# Recognition of a cyclic nucleotide-binding domain protein by a minibinder

The target was a cyclic nucleotide-binding domain-containing protein from Gammaproteobacteria.

Target sequence: MREGNTMKATGMERVHMLQNVPTFGGINDKVLSHLLSHSRTVEREAGEVIFREGDYTASMFVIEDGEVAIYKQKGGQDCLMVVLGEGECLGEMALFDYMPRSASALAQSDCRLIEITSQNLYDIYKQDMEQFALIQMNLGREIARRLRKADELCVKCPLKADADVKTFRQCQ

Starting binder sequence: GEEEEEEEEEEEEEEFEKMYKKIVKKYKKFFDKIEEDDDDDDDDDEEEKQKLFQELLKEFVKLLKELAEKFKKRRKERQ

Predicted structure:
Amino acid sequence: MREGNTMKATGMERVHMLQNVPTFGGINDKVLSHLLSHSRTVEREAGEVIFREGDYTASMFVIEDGEVAIYKQKGGQDCLMVVLGEGECLGEMALFDYMPRSASALAQSDCRLIEITSQNLYDIYKQDMEQFALIQMNLGREIARRLRKADELCVKCPLKADADVKTFRQCQ
Amino acid sequence: GEEEEEEEEEEEEEEFEKMYKKIVKKYKKFFDKIEEDDDDDDDDDEEEKQKLFQELLKEFVKLLKELAEKFKKRRKERQ
Repeated sequence: MREGNTMKATGMERVHMLQNVPTFGGINDKVLSHLLSHSRTVEREAGEVIFREGDYTASMFVIEDGEVAIYKQKGGQDCLMVVLGEGECLGEMALFDYMPRSASALAQSDCRLIEITSQNLYDIYKQDMEQFALIQMNLGREIARRLRKADELCVKCPLKADADVKTFRQCQ
Repeated sequence: GEEEEEEEEEEEEEEFEKMYKKIVKKYKKFFDKIEEDDDDDDDDDEEEKQKLFQELLKEFVKLLKELAEKFKKRRKERQ
């Protein structure tokens, strides 16, 4: 029965973990501590769905423990896009643009996730709008980084071992 | 090579900083408007304020996506 003391010690560890997530880079301890005190912990067993492509759910999640697989449907096949681990995040685009989920997220192992909601974002804005603006700019930088990498990444799907490379050469 | 790539990254960061200043300015105006209404009306609809915030958020995400696309196009033209 040591959870109470351990949870207080891990509070600052969770803040520092969030600061290493691109979305929250450079965001001060006070804002992140408040966010964590009002966010929910979500647990998923291996194989469970976190969200499906097309869902109108808008939370983002940060992985505290475990691994999450991201799939996108292409040509009727589920293609593995990436496996995310501890300290990485998923689902942030839907939280900010309110568009349907662009990919599916499934627990690859037992997972513990921090759920960050639209209400949590609005609370940050009311608490410190300049810090919120920084969060949004972090998202902008991440979008730019992902667009750069989309030209460099090959789709890693087992059924696409012979993927048509010609499509990459027409990246205009 | 490396010197040109460093200049491109610096240019992009300058444009991000310019966008940040725009976003802060607009969020500050919105914040001031919300604070003014709270002073005058006990029946303020927090839900409506949150919806207005969401619309600003969507607008800025769209602008950030456009900026990211601009960078992508510019890099291809310079290759």

All structures and binding outcomes described here were computed, and none was measured.

## Trial 1. Position 60

The substitution was phenylalanine 60 to tyrosine, in the binder's second helix, where Phe60 grazed the target's Gln136. Relative to the starting design, it made the predicted interaction weaker and was dropped. Tyr60 kept only the same marginal contact, so its hydroxyl apparently added polarity without finding a partner.

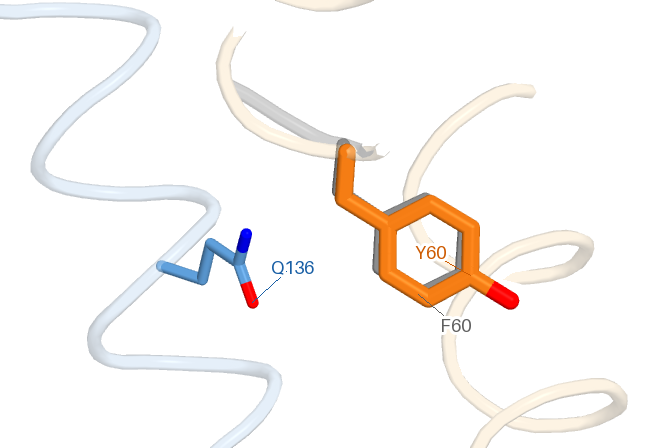
Phenylalanine 60 to tyrosine beside Gln136, with the old side chain gray, the new one orange and target residues blue, as in all close-ups. In every panel, a dashed line is a polar contact in that particular model; the text counts only contacts that most of the models share.

## Trial 2. Position 58

Lysine 58 to arginine changed a second-helix residue that rested against the target's Tyr98. The modelled complex remained about as stable as before, and lysine stayed. Arg58 touched the target's Asp97 and Tyr98 and hydrogen-bonded to the Asp97 backbone. That bond may merely have repaid the cost of ordering a flexible side chain.

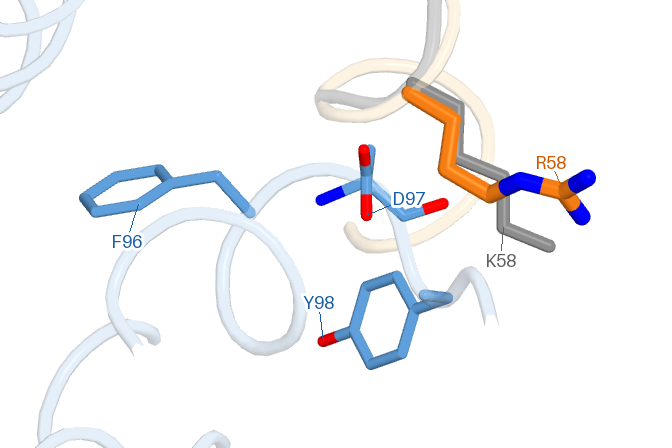
Lysine 58 to arginine, with the target's Phe96, Asp97 and Tyr98.

## Trial 3. Position 31

Phenylalanine 31 to histidine altered the first helix, where Phe31 met the target's Tyr125, Lys126 and Met129 and made a backbone hydrogen bond with Tyr125. The predicted affinity far exceeded that of the starting design, and this variant became the best design so far.

His31 touched only Met129, and the binder's Tyr27 lost its own backbone bond to Tyr125. However, Tyr27 now reached Met129, while the binder's Val24 contacted the target's Glu130 and Lys28 formed a salt bridge with it. The smaller, more polar ring probably let this stretch of helix settle more comfortably.

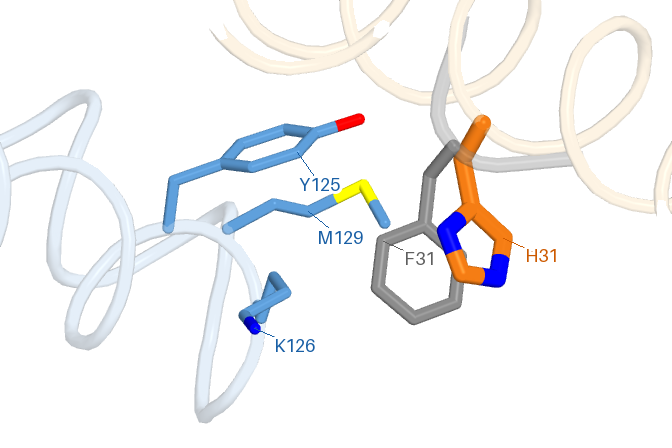
Phenylalanine 31 to histidine, with the target's Tyr125, Lys126 and Met129.

## Trial 4. Position 71

Phenylalanine 71 to tryptophan enlarged a second-helix residue that only brushed the target's Ala144. The change decreased the binder's predicted affinity and was discarded. Trp71 lay against the target's Ala144 and Arg148, but the binder's Met19, Tyr20 and Val24 lost contact with Met137, Leu134 and Glu130, respectively. Although Tyr20 found other partners, accommodating the indole seemed to cost the first helix more than it gained.

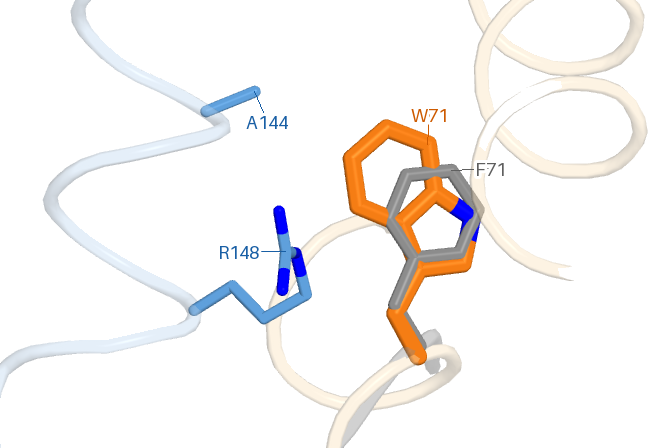
Phenylalanine 71 to tryptophan near the target's Ala144 and Arg148, with the old binder laid onto the new pose.

## Trial 5. Positions 17 and 30

Glutamate 17 to alanine was combined with phenylalanine 30 to tyrosine, both in the first helix. Glu17 had no lasting target contact, and Phe30 leaned on the target's Tyr125. Modelled binding moved sharply downward from the best design so far, and neither was kept. Ala17 still had no partner and Tyr30 still met Tyr125, so local contacts did not explain the decline. Farther away, the binder's Leu64 exchanged the target's Gln136 and Met137 for Ile143.

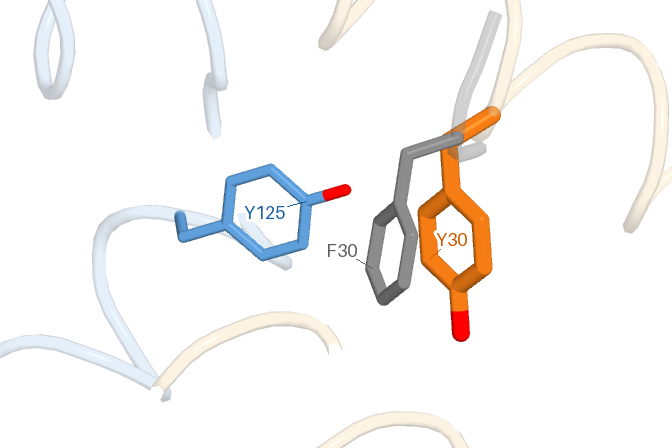
Phenylalanine 30 to tyrosine, with the target's Tyr125.

## Trial 6. Position 27

Tyrosine 27 to phenylalanine removed a hydroxyl from the first helix. Tyr27 lay among the target's Tyr125, Met129, Phe132, Ala133 and Gln136, hydrogen-bonding to the last. In silico, affinity declined relative to the best design so far, and tyrosine was retained. Phe27 kept the nonpolar neighbors but lost Gln136, and the binder's salt bridges from Glu12 to Arg148 and from Lys28 to Glu130 disappeared. The hydroxyl probably helped hold the helix in register.

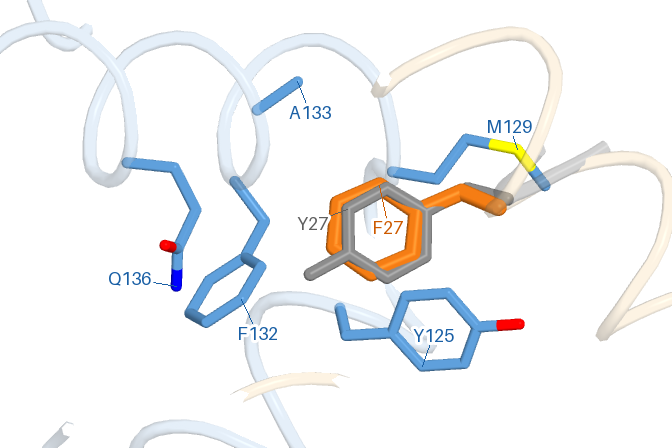
Tyrosine 27 to phenylalanine, with the target's Tyr125, Met129, Phe132, Ala133 and Gln136.

## Trial 7. Position 61

Valine 61 to leucine lengthened a second-helix side chain that touched the target's Phe96. It made the predicted interaction neither stronger nor weaker than in the best design so far and was not adopted. Leu61 additionally reached the target's Met93 and Asp97, suggesting spare room that offered little reward for filling it.

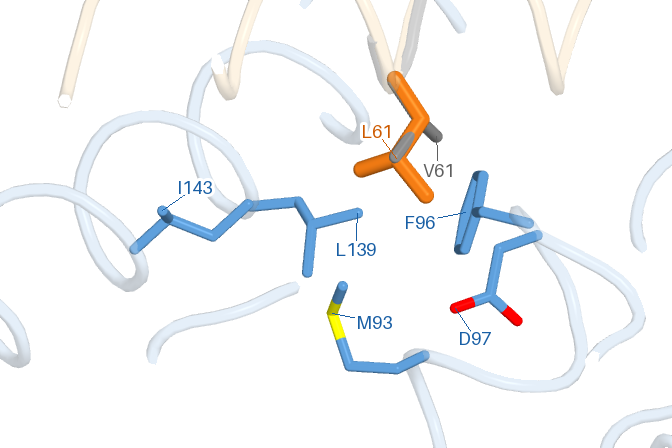
Valine 61 to leucine, with the target's Met93, Phe96, Asp97, Leu139 and Ile143.

## Trial 8. Positions 54 and 71

Glutamine 54 to methionine accompanied phenylalanine 71 to isoleucine in the second helix. Gln54 adjoined the target's Tyr98, and Phe71 skimmed Ala144. Owing to the pair, the modelled complex weakened, and both were dropped. Met54 touched the target's Tyr98 and Ser118, whereas Ile71 made no persistent contact. The binder's Lys58 left Tyr98, and Glu12 lost its bridge to Arg148. These losses may have mattered, but neither substitution could be blamed alone.

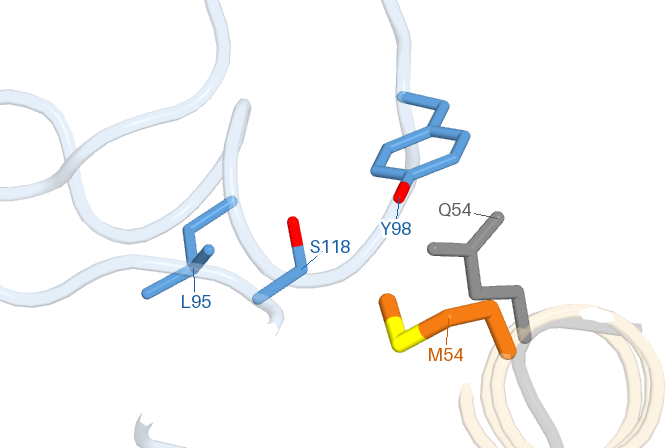
Glutamine 54 to methionine, with the target's Leu95, Tyr98 and Ser118.

## Trial 9. Position 64

Leucine 64 to isoleucine rearranged a second-helix side chain that nestled against the target's Gln136, Met137 and Gly140. The computed affinity trailed far behind that of the best design so far, so leucine stayed. Ile64 kept Gly140 but traded its other partners for Ile143. The binder moved on the target, with Met19 leaving Met137 and Tyr20 leaving Leu134. Isoleucine branches next to the backbone, and that shape probably could not reproduce leucine's reach.

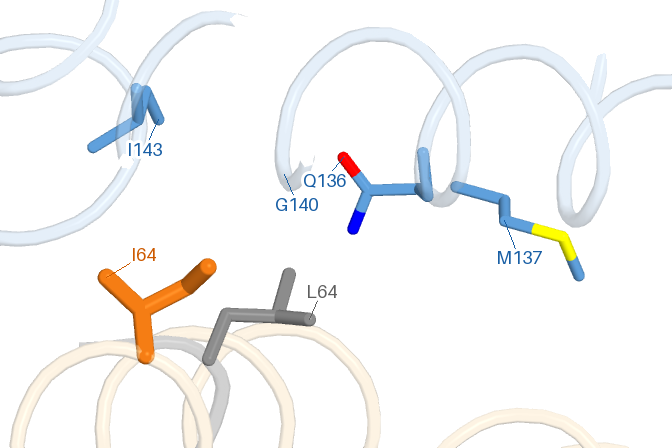
Leucine 64 to isoleucine, with the target's Gln136, Met137, Gly140 and Ile143.

## Trial 10. Position 64

Leucine 64 to valine shortened the same side chain, which spanned the target's Gln136, Met137 and Gly140. The change greatly decreased predicted affinity and was rejected. Like isoleucine, Val64 touched only Gly140 and Ile143, and the binder's Met19, Tyr20 and Val24 each lost a contact. The shared pattern suggested that this site needed leucine's more distant branch point, and that hydrophobicity alone was insufficient.

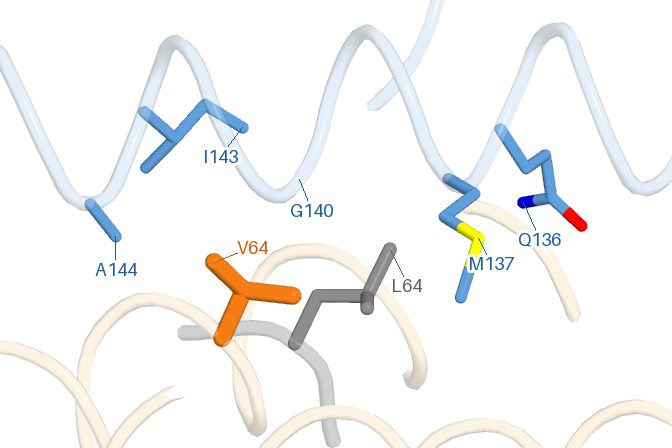
Leucine 64 to valine, with the target's Gln136, Met137, Gly140, Ile143 and Ala144.

## Trial 11. Positions 12 and 16

Glutamate 12 to leucine was paired with phenylalanine 16 to tyrosine in the first helix. Glu12 formed a salt bridge with the target's Arg148, and Phe16 covered Met137, Gly140 and Arg141. In the model, binding fell steeply from the best design so far, and the pair was discarded.

Leu12 had no steady partner, while Tyr16 touched Gly140 and hydrogen-bonded to the target's Gln136 backbone. The binder repositioned, with its Glu9 and Glu17 taking over the bridges to Arg148 and Arg141, but Met19 and Tyr20 lost nonpolar contacts. Replacement charge pairs apparently could not compensate for the disturbed fit, whichever substitution caused it.

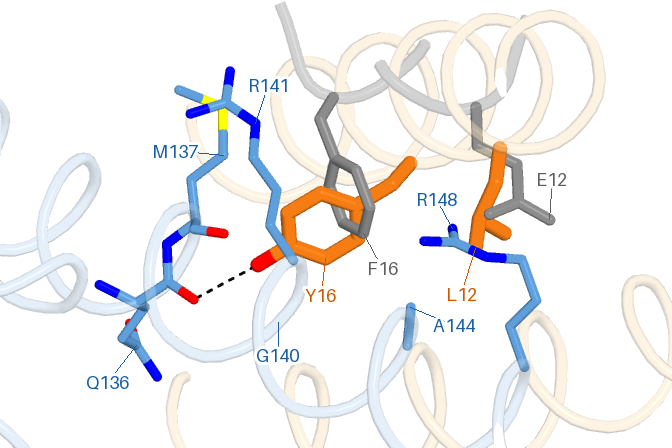
Phenylalanine 16 to tyrosine and glutamate 12 to leucine, with the target's Gln136, Met137, Gly140, Arg141, Ala144 and Arg148.

## Trial 12. Positions 53 and 61

Phenylalanine 53 to tyrosine came with valine 61 to phenylalanine in the second helix. Phe53 sat among the target's Tyr122, Tyr125 and Phe132, and Val61 touched Phe96. The variant's computed affinity was on par with the best design so far, which stayed unchanged. Tyr53 kept the same aromatic neighbors, and Phe61 spread across the target's Met93, Phe96, Asp97, Leu139 and Ile143. Any benefit may have been offset by losses elsewhere, including the bridge from the binder's Lys65 to Asp97.

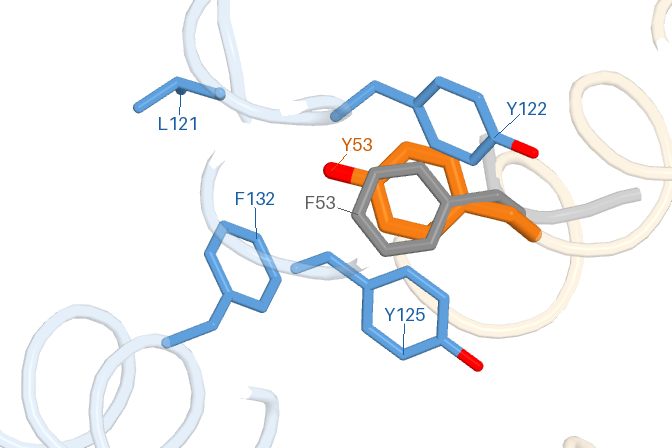
Phenylalanine 53 to tyrosine, with the target's Leu121, Tyr122, Tyr125 and Phe132.

## Trial 13. Positions 23 and 57

Isoleucine 23 to phenylalanine, in the first helix, was combined with leucine 57 to methionine, in the second. Ile23 lightly touched the target's Ala133, Gln136 and Met137, and Leu57 met Phe132. Together they made the predicted interaction stronger, and this variant became the best design so far.

Phe23 sat firmly against Gln136 and Met137. Met57 extended among the target's Phe96, Tyr98, Leu121 and Phe132, and the binder's Gln54 gained a hydrogen bond to Tyr98. A broad ring could plausibly close a loose gap, and flexible methionine suits aromatic surroundings, but their separate contributions remained unknown.

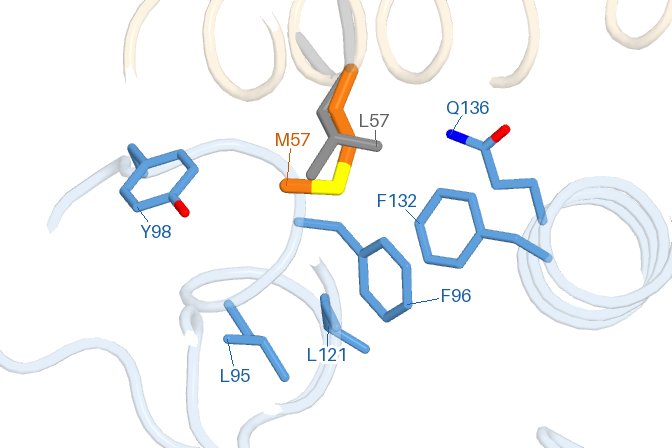
Leucine 57 to methionine, with the target's Leu95, Phe96, Tyr98, Leu121, Phe132 and Gln136.

## Trial 14. Positions 27 and 45

Tyrosine 27 to phenylalanine was joined by aspartate 45 to alanine. Tyr27 contacted the target's Tyr125, Met129 and Phe132 and hydrogen-bonded to Gln136, while Asp45, in the second helix, had no regular target partner. The modelled complex weakened, and both were dropped. Ala45 stayed clear of the target, and Phe27 again lost Gln136. The agreement with trial 6 pointed to the missing hydroxyl as the likely cause.

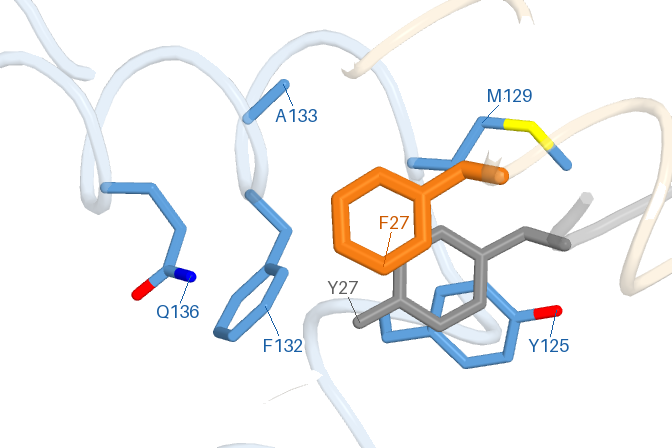
Tyrosine 27 to phenylalanine, with the target's Tyr125, Met129, Phe132, Ala133 and Gln136.

## Trial 15. Position 28

Lysine 28 to arginine changed a first-helix residue that lay along the target's Met129 and formed a salt bridge with Glu130. The predicted affinity roughly equaled that of the best design so far, and lysine remained. Arg28 reproduced both interactions, suggesting that either long, positive side chain could serve.

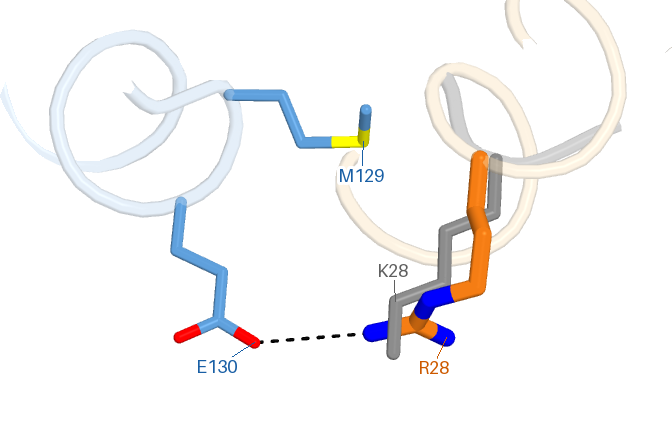
Lysine 28 to arginine, with the target's Met129 and Glu130.

## Trial 16. Position 27

Tyrosine 27 to alanine removed the ring that contacted the target's Tyr125, Met129 and Phe132, along with the hydrogen bond to Gln136. It greatly decreased the binder's predicted affinity and was not kept. Ala27 scarcely reached Met129, and the binder slid to a different position in which its Met19, Tyr20 and Phe23 lost contacts. Since phenylalanine had cost less, the ring probably anchored the helix while the hydroxyl refined the fit.

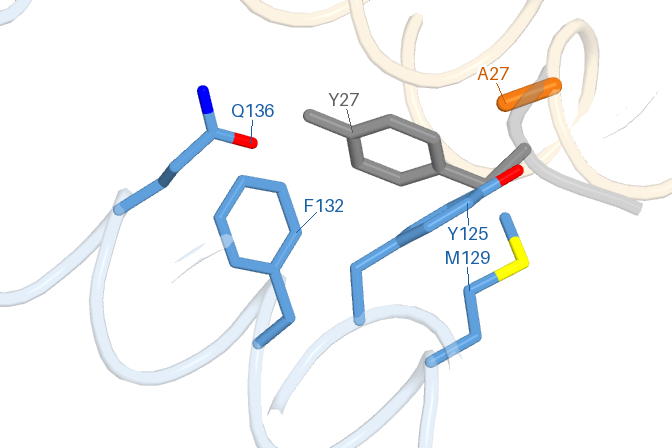
Tyrosine 27 to alanine, with the target's Tyr125, Met129, Phe132 and Gln136.

## Trial 17. Positions 49 and 64

Lysine 49 to arginine accompanied leucine 64 to valine in the second helix. Lys49 grazed the target's Tyr122, and Leu64 rested on Gln136, Met137 and Gly140. Modelled binding dropped far below the best design so far, and both were discarded. Arg49 remained peripheral, Val64 again touched only Gly140 and Ile143, and the binder's Phe23 lost Gln136 and Met137. Valine was the probable cause, having produced a large predicted loss by itself in trial 10.

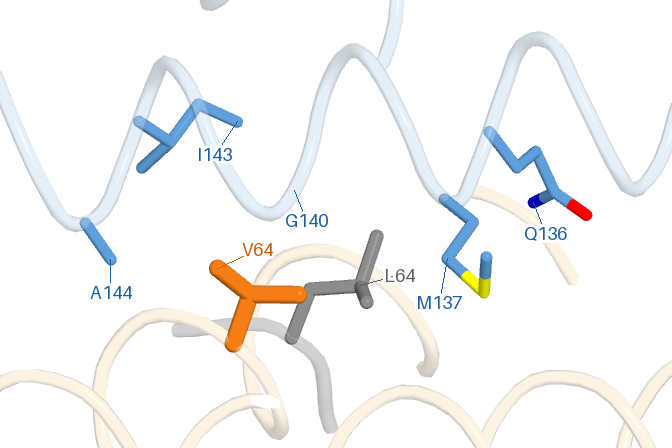
Leucine 64 to valine, with the target's Gln136, Met137, Gly140, Ile143 and Ala144.

## Trial 18. Positions 30 and 53

Phenylalanine 30 to glutamine was paired with phenylalanine 53 to tryptophan. Phe30 met the target's Tyr125 from the first helix, and Phe53 met Tyr122, Tyr125 and Phe132 from the second. In silico, affinity declined relative to the best design so far, and neither was adopted. Gln30 lost steady contact, while Trp53 added the target's Leu121, a hydrogen bond to Tyr98 and a backbone bond with Tyr125. The binder shifted, separating its Met19 from Met137 and Tyr20 from Leu134. The missing ring, the bulkier indole or both may have unseated it.

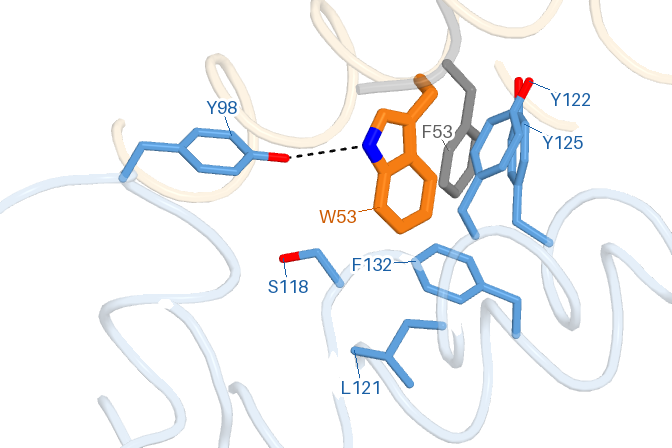
Phenylalanine 53 to tryptophan, with the target's Tyr98, Ser118, Leu121, Tyr122, Tyr125 and Phe132.

## The resulting design

The best design overall came from trial 13 and carried phenylalanine 31 to histidine, isoleucine 23 to phenylalanine and leucine 57 to methionine. It was predicted to bind far better than the starting design, with a confidently modelled interface.

Final binder sequence: GEEEEEEEEEEEEEEFEKMYKKFVKKYKKFHDKIEEDDDDDDDDDEEEKQKLFQELMKEFVKLLKELAEKFKKRRKERQ

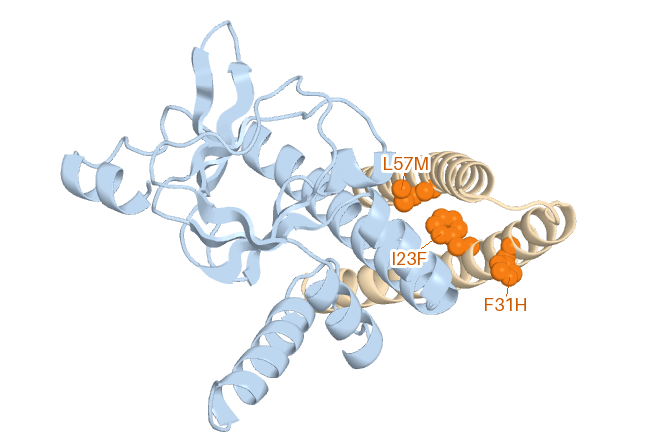
The whole final complex, with the target pale blue, the binder pale orange and the side chains that differ from the start as orange spheres.

## What the target wants from a binder

The predictions favored a close fit along the target helix running from Met129 to Arg148. The clearest binder requirements were tyrosine at 27, offering both a ring and a hydrogen bond to Gln136, and leucine at 64, lying across Gln136, Met137 and Gly140. Histidine was strongly preferred over phenylalanine at 31. Phenylalanine at 23 and methionine at 57 were favored as a pair, the latter reaching among the target's aromatic residues.

The favored design also kept aromatic side chains at 16, 20, 30 and 53, although none was tested alone. Its glutamates at 12 and 13 faced the target's Arg148 and Arg141, and its lysines at 28 and 65 faced Glu130 and Asp97. Positions 28 and 58 accepted either lysine or arginine, and 61 tolerated larger hydrophobic residues without predicted gain.

The predictions argued against isoleucine or valine at 64, removal of the hydroxyl or ring at 27, tyrosine at 60 and tryptophan at 71. More generally, they disfavored local contacts gained while the binder's Met19 and Tyr20 were pulled away from the target's Met137 and Leu134.